Side-chain replacements in a minibinder against a sigma-70 factor

The target is the DNA-directed RNA polymerase sigma-70 factor from Chitinophagaceae, or possibly one domain of it.

Target sequence: MLYNGLHNERELLLRVADGDESAFKELLYAYSDHLGAFVYKVTASREISQEIVQDVFIKIWNARASLPGIERFSQYLFILTRNLTYNYIRDQSRASLKYQQWLHDMEHQGGTENIIHEEDGLARYLPIIGKAIEQLPPQQKKVFELARKQGLSHRQIAEEMGLSTETVKKYMKLALQAIREYVRDKVPSAVLAVLFLFF

Starting binder: SEVEKLITALKLQISADKLKKEEAEESYEETGSDELKEEIEELEEKIETLEGYLERFEVGGDDSEEVIDEAEEAIEMINPLGFVVVDFL

Predicted complex (target, then binder):
Amino acid sequence: MLYNGLHNERELLLRVADGDESAFKELLYAYSDHLGAFVYKVTASREISQEIVQDVFIKIWNARASLPGIERFSQYLFILTRNLTYNYIRDQSRASLKYQQWLHDMEHQGGTENIIHEEDGLARYLPIIGKAIEQLPPQQKKVFELARKQGLSHRQIAEEMGLSTETVKKYMKLALQAIREYVRDKVPSAVLAVLFLFF
Amino acid sequence: SEVEKLITALKLQISADKLKKEEAEESYEETGSDELKEEIEELEEKIETLEGYLERFEVGGDDSEEVIDEAEEAIEMINPLGFVVVDFL
């Protein structure tokens, strides 16, 4: 089901085509949550969702002169978002051969081969990884995300959250254990190594 | 053991960051991007930090609780998921 657009959408499109940045921000605010929810359902990643939605609106701005000719703008946005999301997933799958060789080199000097088939790729496991993180209890998730996204020390996280460093260490351990348990039987170990160390 | 898991995590992360650095260096040669230059410099710092701890464990034999805690925190600041990978390899 497509999101129904703004009442004044046609006027906004004409203004954006003329370079009106304020009108462009109105379009972005009207649609970004809806588009982000779609990308999140496919990728299970808030960070990827934000990046893809940003890329969508960069493309809209660059093609702004053509916007008034678009009959159903919300459907156009959804199709563009869907195509960019699938292209992202497809590009991650093409990179898998490089990571298979790296993993082979790390596991063995001459050992068992772990082959990730190109059709299955890495991208199909991204939703599982995202769910593992999403299901964390709120404080454990925040500790984990502050470390992962911002590279903060335990002391810096403790200051930000109003916790002791010992509590931050505990929450990190619990978060990592919960992620491990969730993915254990859902993602092959070779795929985990690549996704967790590179992505 | 705890130290062995840590050494494995260090080696995995160092190897991954070196590959990321090689990719960034190739792209930098083609584009001259300042963003890629910054990424390369950040990866060099991360690799140097992790290699420092690996050397202390493997060459120095220093497995004190303080050094272990420092190394664990360094990995978590760079990539906390590295510890999840060790449990599956």

All complexes described here are computed models, and the binding outcomes drawn from them are predictions, not measurements.

Candidate 1. The Met77Asn and Asp87Lys variant looks, in the prediction, like a far worse binder than the template, meaning the best design so far and here the starting binder. In the template, Met77 in helix 3 rests against target Ser153, and Asp87 in helix 4 forms a salt bridge with target Arg180. The variant cannot be placed reliably on the target. Lysine would turn that attraction into a repulsion, a plausible cause, although the two replacements are not tested separately. Neither is kept.

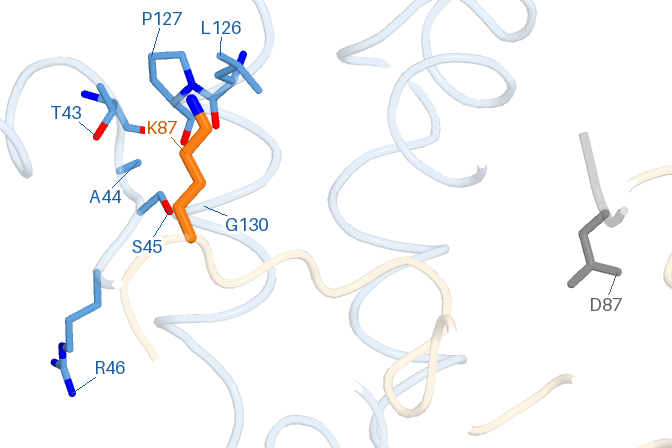
Asp87Lys, laid onto the template's pose near target Thr43, Ala44, Ser45 and Arg46, with the old side chain gray, the new one orange and target residues blue. In every panel, a dashed line is a polar contact in that particular model; the text counts only contacts that most of the models share.

Candidate 2. According to the structural model, Glu23Ile increases binding to the target. The glutamate, in helix 1, lies along target Lys98 and pairs with its charge. Isoleucine keeps the packing and extends it to target Tyr99, while binder Glu26 takes over the salt bridge and binder Ala16 gains contact with target Leu197. A lysine's hydrocarbon stem and a tyrosine ring both suit a nonpolar partner, so the binder probably gains packing without sacrificing the ion pair. This candidate becomes the template.

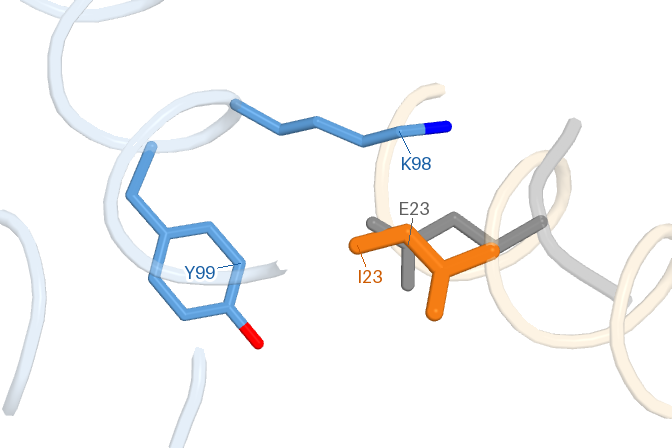
Glu23Ile with target Lys98 and Tyr99.

Candidate 3. Leu36Asp seems to hurt predicted binding. Position 36 lies in helix 2, where neither residue makes lasting contact with the target, so the interface does not explain the result. Aspartate is a poor helix former and may unsettle the binder's own fold. Leucine stays.

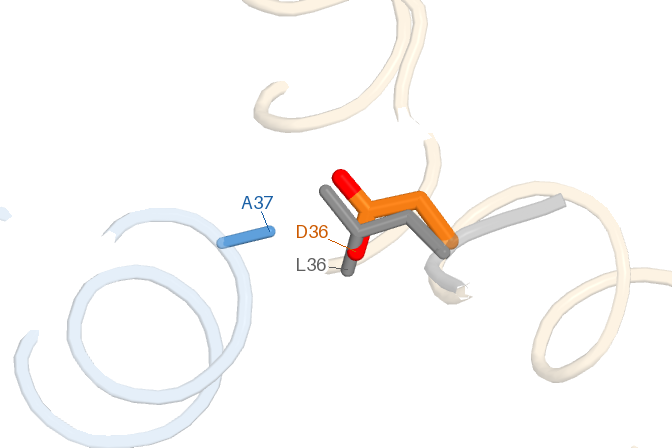
Leu36Asp, with the template laid onto the new pose and target Ala37 drawn.

Candidate 4. For Met77His with Leu81Met, the computed consequence is that binding worsens greatly. In the template, Met77 covers target Gly151, Leu152 and Ser153, while Leu81 in helix 4 sits among target Phe144, Ile179 and Phe196. No dependable bound arrangement emerges for the variant. Both replacements alter the shape of a packed side chain, and this pair alone cannot show which matters. The template is unchanged.

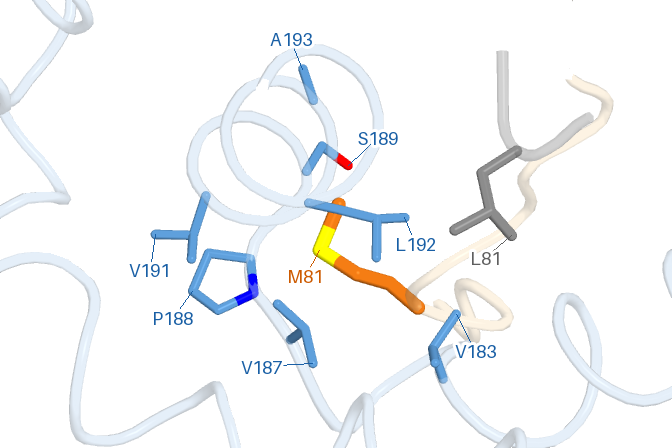
Leu81Met, laid onto the template's pose, with target Val183, Val187, Leu192 and Ala193.

Candidate 5. When Glu26Gln and Leu81Glu are introduced, the modelled complex is far weaker. Glutamine removes the helix 1 charge that pairs with target Lys98, and glutamate would bring a charge among target Phe144, Ile179 and Phe196. The binder's position becomes uncertain. Burying a carboxylate in nonpolar surroundings is costly and is probably the larger penalty, though either change could contribute. Both are discarded.

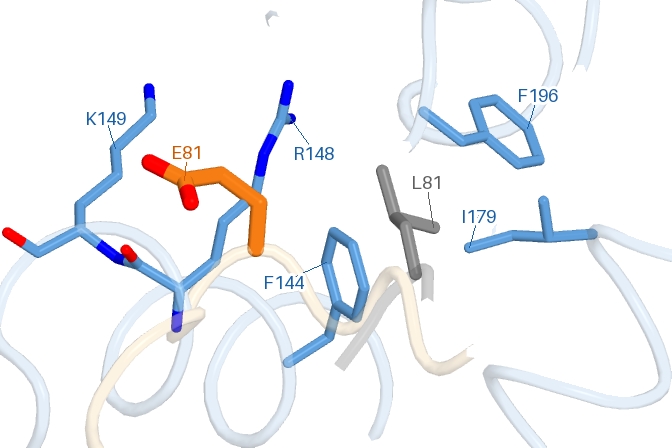
Leu81Glu, laid onto the template's pose, with target Phe144, Ile179 and Phe196.

Candidate 6. The Met77Thr and Leu89Asn variant is predicted to be a much poorer binder than the template. Binder Met77 lies across target residues Gly151 to Ser153, whereas Leu89, at the binder's tail, only grazes target Glu107. The model finds no convincing placement for the variant. Short, branched threonine may lack the necessary reach and sit poorly in a helix, but a role for the tail cannot be excluded. Neither replacement is carried forward.

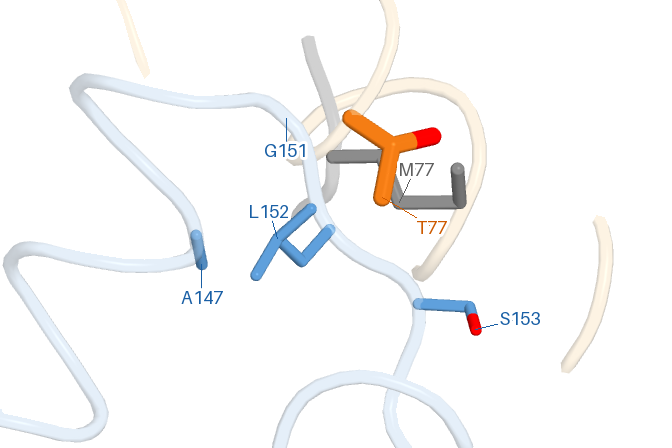
Met77Thr, laid onto the template's pose, with target Gly151, Leu152 and Ser153.

Candidate 7. According to the model, Ile23Asp sharply decreases binding. Isoleucine leans on target Lys98 and Tyr99, and with aspartate the complex is no longer well defined. Negative charge alone is an incomplete explanation, since the starting binder docks with glutamate here. Aspartate is shorter and less suited to a helix, and presumably offers too little hydrocarbon to lie along the lysine. Isoleucine is retained.

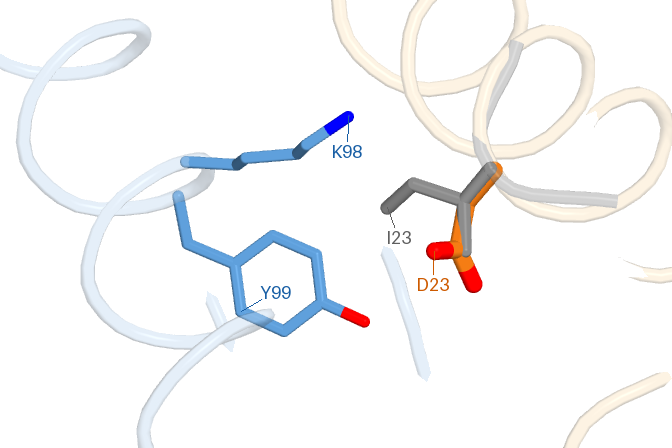
Ile23Asp, laid onto the template's pose, with target Lys98 and Tyr99.

Candidate 8. Pro80Ser appears to hurt predicted binding severely. Proline opens helix 4 and sets its ring against target Phe144, Arg148 and Met172. The serine variant has no trustworthy docked structure. A small, polar, more flexible residue probably gives up both the nonpolar surface and the backbone restraint that positions this helix. Proline stays.

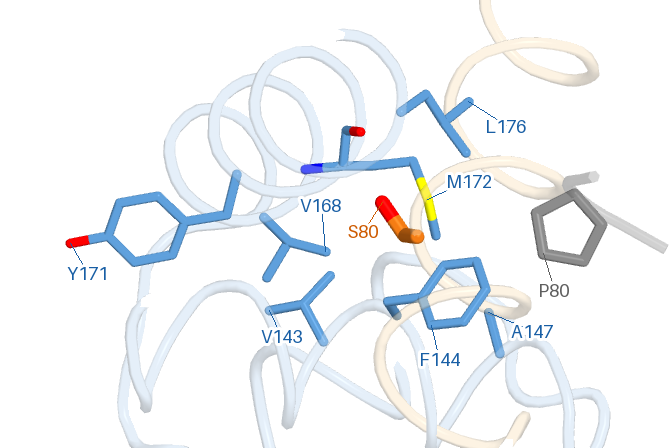
Pro80Ser, laid onto the template's pose, with target Phe144, Ala147, Met172 and Leu176.

Candidate 9. With Leu81Gly, the expected consequence is that binding worsens drastically. Glycine removes the side chain that occupies the space between target Phe144, Ile179 and Phe196, and the model no longer settles on a binding mode. An unfilled hydrophobic site and a looser helix are both likely costs. The template keeps leucine.

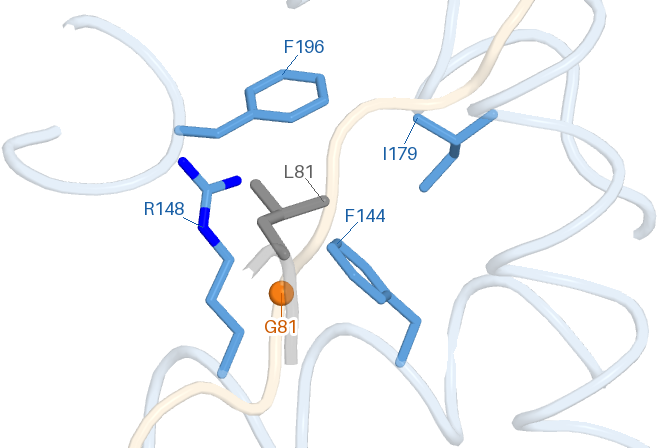
Leu81Gly, laid onto the template's pose, with target Phe144, Arg148, Ile179 and Phe196.

Candidate 10. When Asn79Ser is introduced, the predicted complex is much weaker. The asparagine, in the loop between helices 3 and 4, forms a hydrogen bond to the backbone of target Phe196. The variant's placement is too uncertain to assign contacts. Serine can also form hydrogen bonds, but it may be too short to reach the same backbone partner. Asparagine is retained.

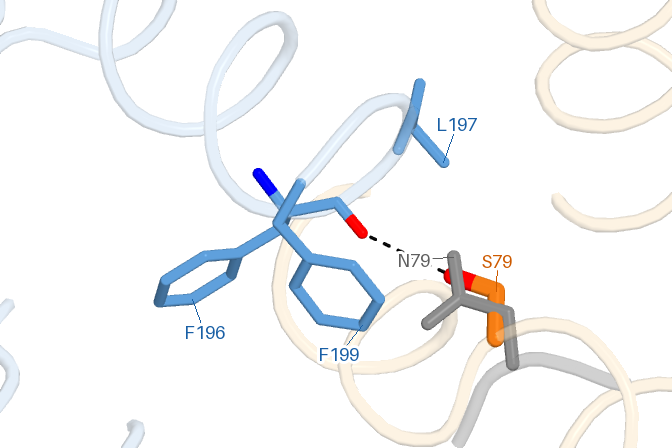
Asn79Ser with target Phe196, Leu197 and Phe199.

Candidate 11. The Leu12Phe variant looks like a far worse binder than the template in the computation. Leucine, in helix 1, contacts target Trp102 and Leu197, whereas phenylalanine leaves both and meets target Met106. The larger, rigid ring apparently cannot take up the leucine's position, even though both are hydrophobic. The replacement is dropped.

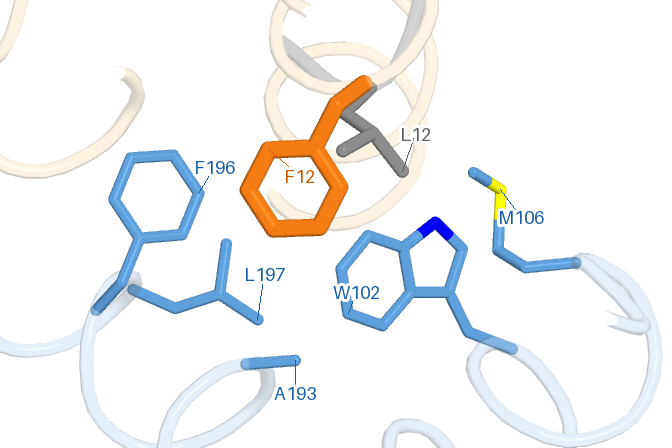
Leu12Phe with target Trp102, Met106 and Leu197.

Candidate 12. According to the structural model, Leu81Met alone greatly decreases binding. The template's fit against target Phe144, Ile179 and Phe196 gives way to an ill-defined complex. Methionine is nonpolar and similar in size but unbranched and more flexible, which suggests that this site selects for shape as well as hydrophobicity. This replacement could account for candidate 4 by itself, leaving the effect of Met77His unknown. Leucine again stays.

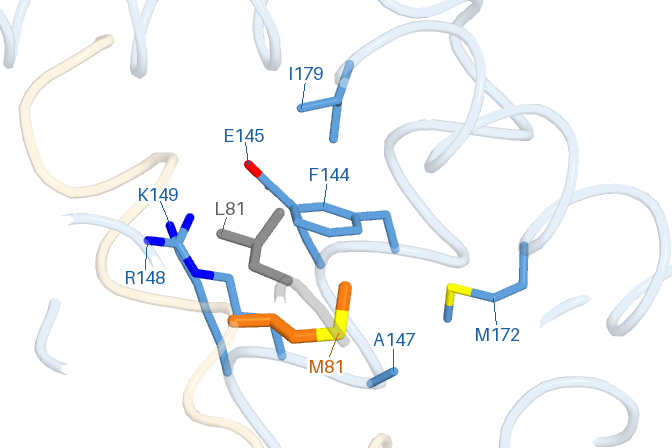
Leu81Met, laid onto the template's pose, with target Phe144, Arg148, Met172 and Ile179.

Candidate 13. Met77Arg with Gly82Ala seems to help predicted binding greatly. Arginine preserves methionine's packing against target Gly151, Leu152 and Ser153 and adds a hydrogen bond to the Gly151 backbone. A long stem ending in hydrogen-bond donors plausibly suits this loop. Alanine, like the glycine before it, only brushes target Leu197, but it may steady helix 4. Elsewhere, binder Gln13 gains a hydrogen bond to the backbone of target Leu197, and binder Leu12 loses contact with target Trp102. The gain cannot be assigned to either replacement alone, and both enter the new template.

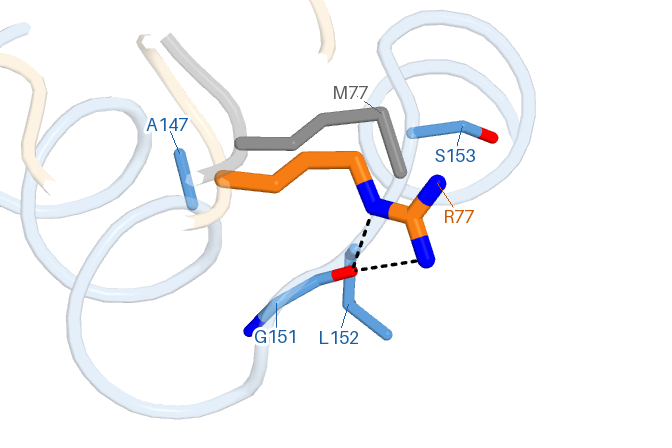
Met77Arg with target Ala147, Gly151, Leu152 and Ser153.

Candidate 14. For Leu19Ile with Lys20Arg, the computed result is that binding holds about level. In helix 1, isoleucine keeps contact with target Lys98, Trp102 and Phe198 but loses Tyr99. Arginine still lies against target Phe198, without the lysine's hydrogen bond to its backbone. Binder Leu12 regains target Trp102, binder Ile23 reaches target Ala95, and binder Ser15 leaves target Met106. These small gains and losses appear to cancel, and the template stands.

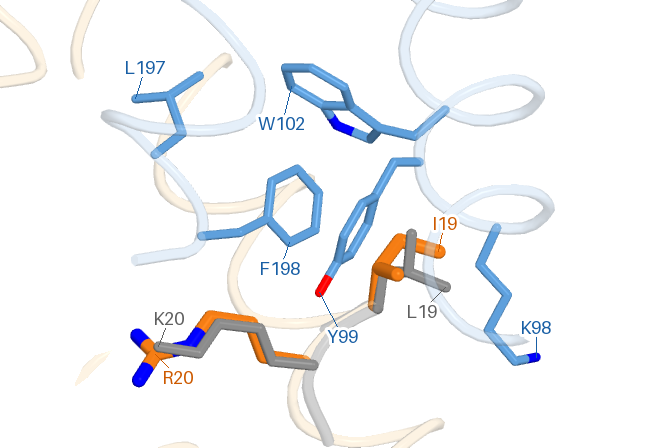
Leu19Ile and Lys20Arg with target Lys98, Tyr99, Trp102 and Phe198.

Candidate 15. When Ala16Leu and Leu19Met are introduced, the modelled complex is far weaker. Binder Ala16 nestles among target Trp102, Leu197 and Phe198, but with leucine the binder shifts and this position meets target Leu195 and Phe196. Methionine keeps target Tyr99 and Trp102 while exchanging Lys98 and Phe198 for Phe196. Binder Gln13 loses its hydrogen bond and Ser15 its packing. New links, from binder Lys20 to target Phe199 and from binder Asp69 to target Lys169, do not compensate. Crowding at position 16 is a reasonable inference, although that replacement is not isolated. Neither is kept.

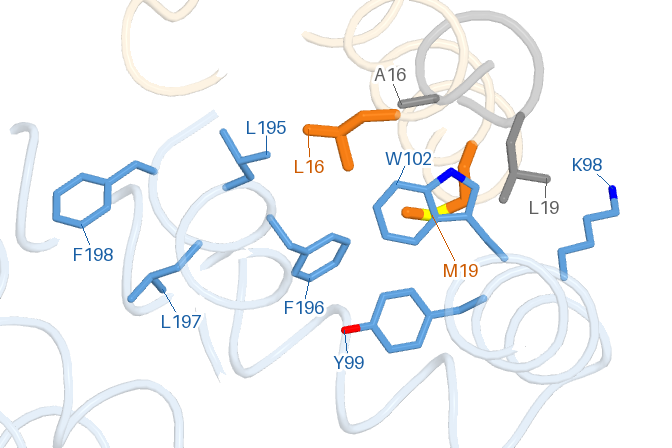
Ala16Leu and Leu19Met with target Tyr99, Trp102, Leu195, Phe196 and Phe198.

Candidate 16. The Phe88Lys variant is expected to be a much worse binder than the template. The helix 4 phenylalanine lies against target Arg180, Val183, Arg184 and Leu192. Lysine keeps only the packing with Arg184 and Leu192, adding hydrogen bonds to the target backbone at Arg184 and Val187. The binder moves, and in helix 1 its Ser15 and Ile23 lose packing partners while Glu22 and Ile23 find new ones. A flexible, positive side chain probably substitutes poorly for a broad ring on a nonpolar patch flanked by arginines. Phenylalanine stays.

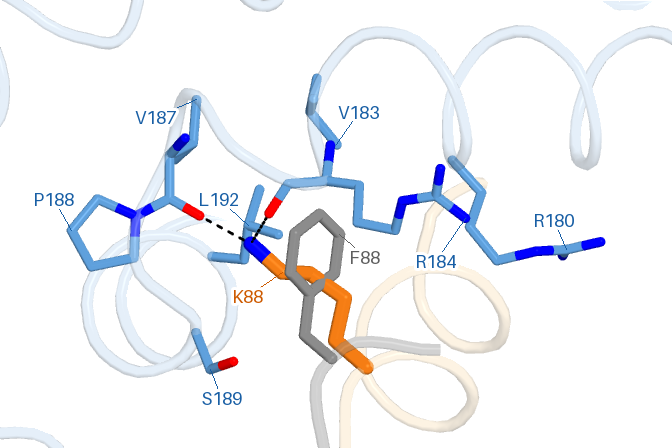
Phe88Lys with target Arg180, Val183, Arg184, Val187 and Leu192.

Candidate 17. According to the model, Glu72Gln with Asn79Ile strongly decreases binding. In the template, Glu72 in helix 3 forms a salt bridge with target Lys173, and Asn79 bonds to the backbone of target Phe196. Glutamine lacks the charge, the isoleucine side chain cannot form hydrogen bonds, and no reliable complex results. This agrees with the sensitivity of position 79 in candidate 10, though both losses may count. The template is unchanged.

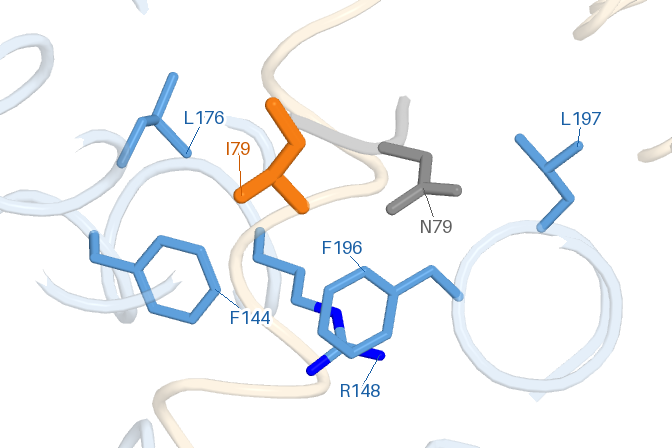
Asn79Ile, laid onto the template's pose, with target Phe144, Phe196 and Leu197.

Candidate 18. Leu12Glu with Glu73Asn seems to hurt predicted binding badly. Binder Leu12 touches target Leu197, while Glu73 in helix 3 lies against target Ser153 and His154 and bonds to the latter's backbone. The variant's position on the target is unresolved. A charge beside a nonpolar partner, a shortened side chain in helix 3, or both may be responsible. Neither replacement is adopted.

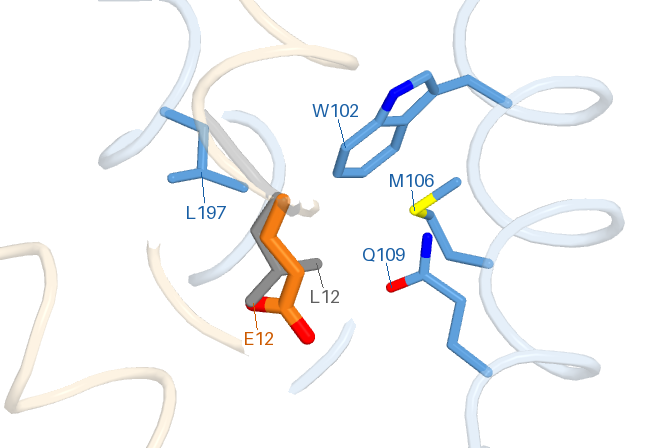
Leu12Glu, laid onto the template's pose, with target Trp102, Met106 and Leu197.

The best design overall is candidate 13, which carries Glu23Ile, Met77Arg and Gly82Ala. It is predicted to bind far better than the starting binder, and its interface is modelled with confidence.

Final binder: SEVEKLITALKLQISADKLKKEIAEESYEETGSDELKEEIEELEEKIETLEGYLERFEVGGDDSEEVIDEAEEAIERINPLAFVVVDFL

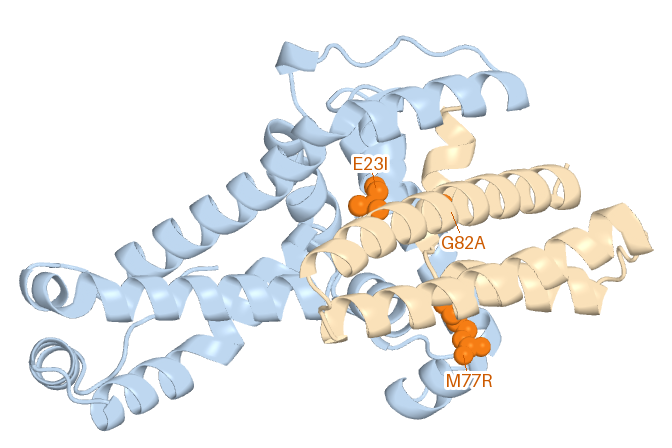
The whole final complex, with the target pale blue, the binder pale orange and the side chains that differ from the start as orange spheres.

The predictions favor a binder whose helix 4 presents a closely fitted nonpolar face. Binder Pro80 meets target Phe144, Arg148 and Met172; binder Leu81 sits among target Phe144, Ile179 and Phe196; and binder Phe88 covers target Val183, Leu192 and the adjacent arginines. Binder Val84 and Val85 complete this face but are untested. Along helix 1, the favored pattern is leucine at position 12, a small residue at 16, leucine or isoleucine at 19, and isoleucine at 23 against target Lys98.

Around this packing, the models favor polar side chains that reach the target backbone: Asn79 to target Phe196, and Arg77, tested together with Ala82, to target Gly151. The best design also pairs binder Glu26, Glu72 and Asp87 with target Lys98, Lys173 and Arg180, respectively, although none of these acids is tested alone. The predictions argue against serine at binder position 79 or 80, glycine, glutamate or even methionine at 81, lysine at 88, phenylalanine at 12, and aspartate at 23 or, away from the interface, at 36.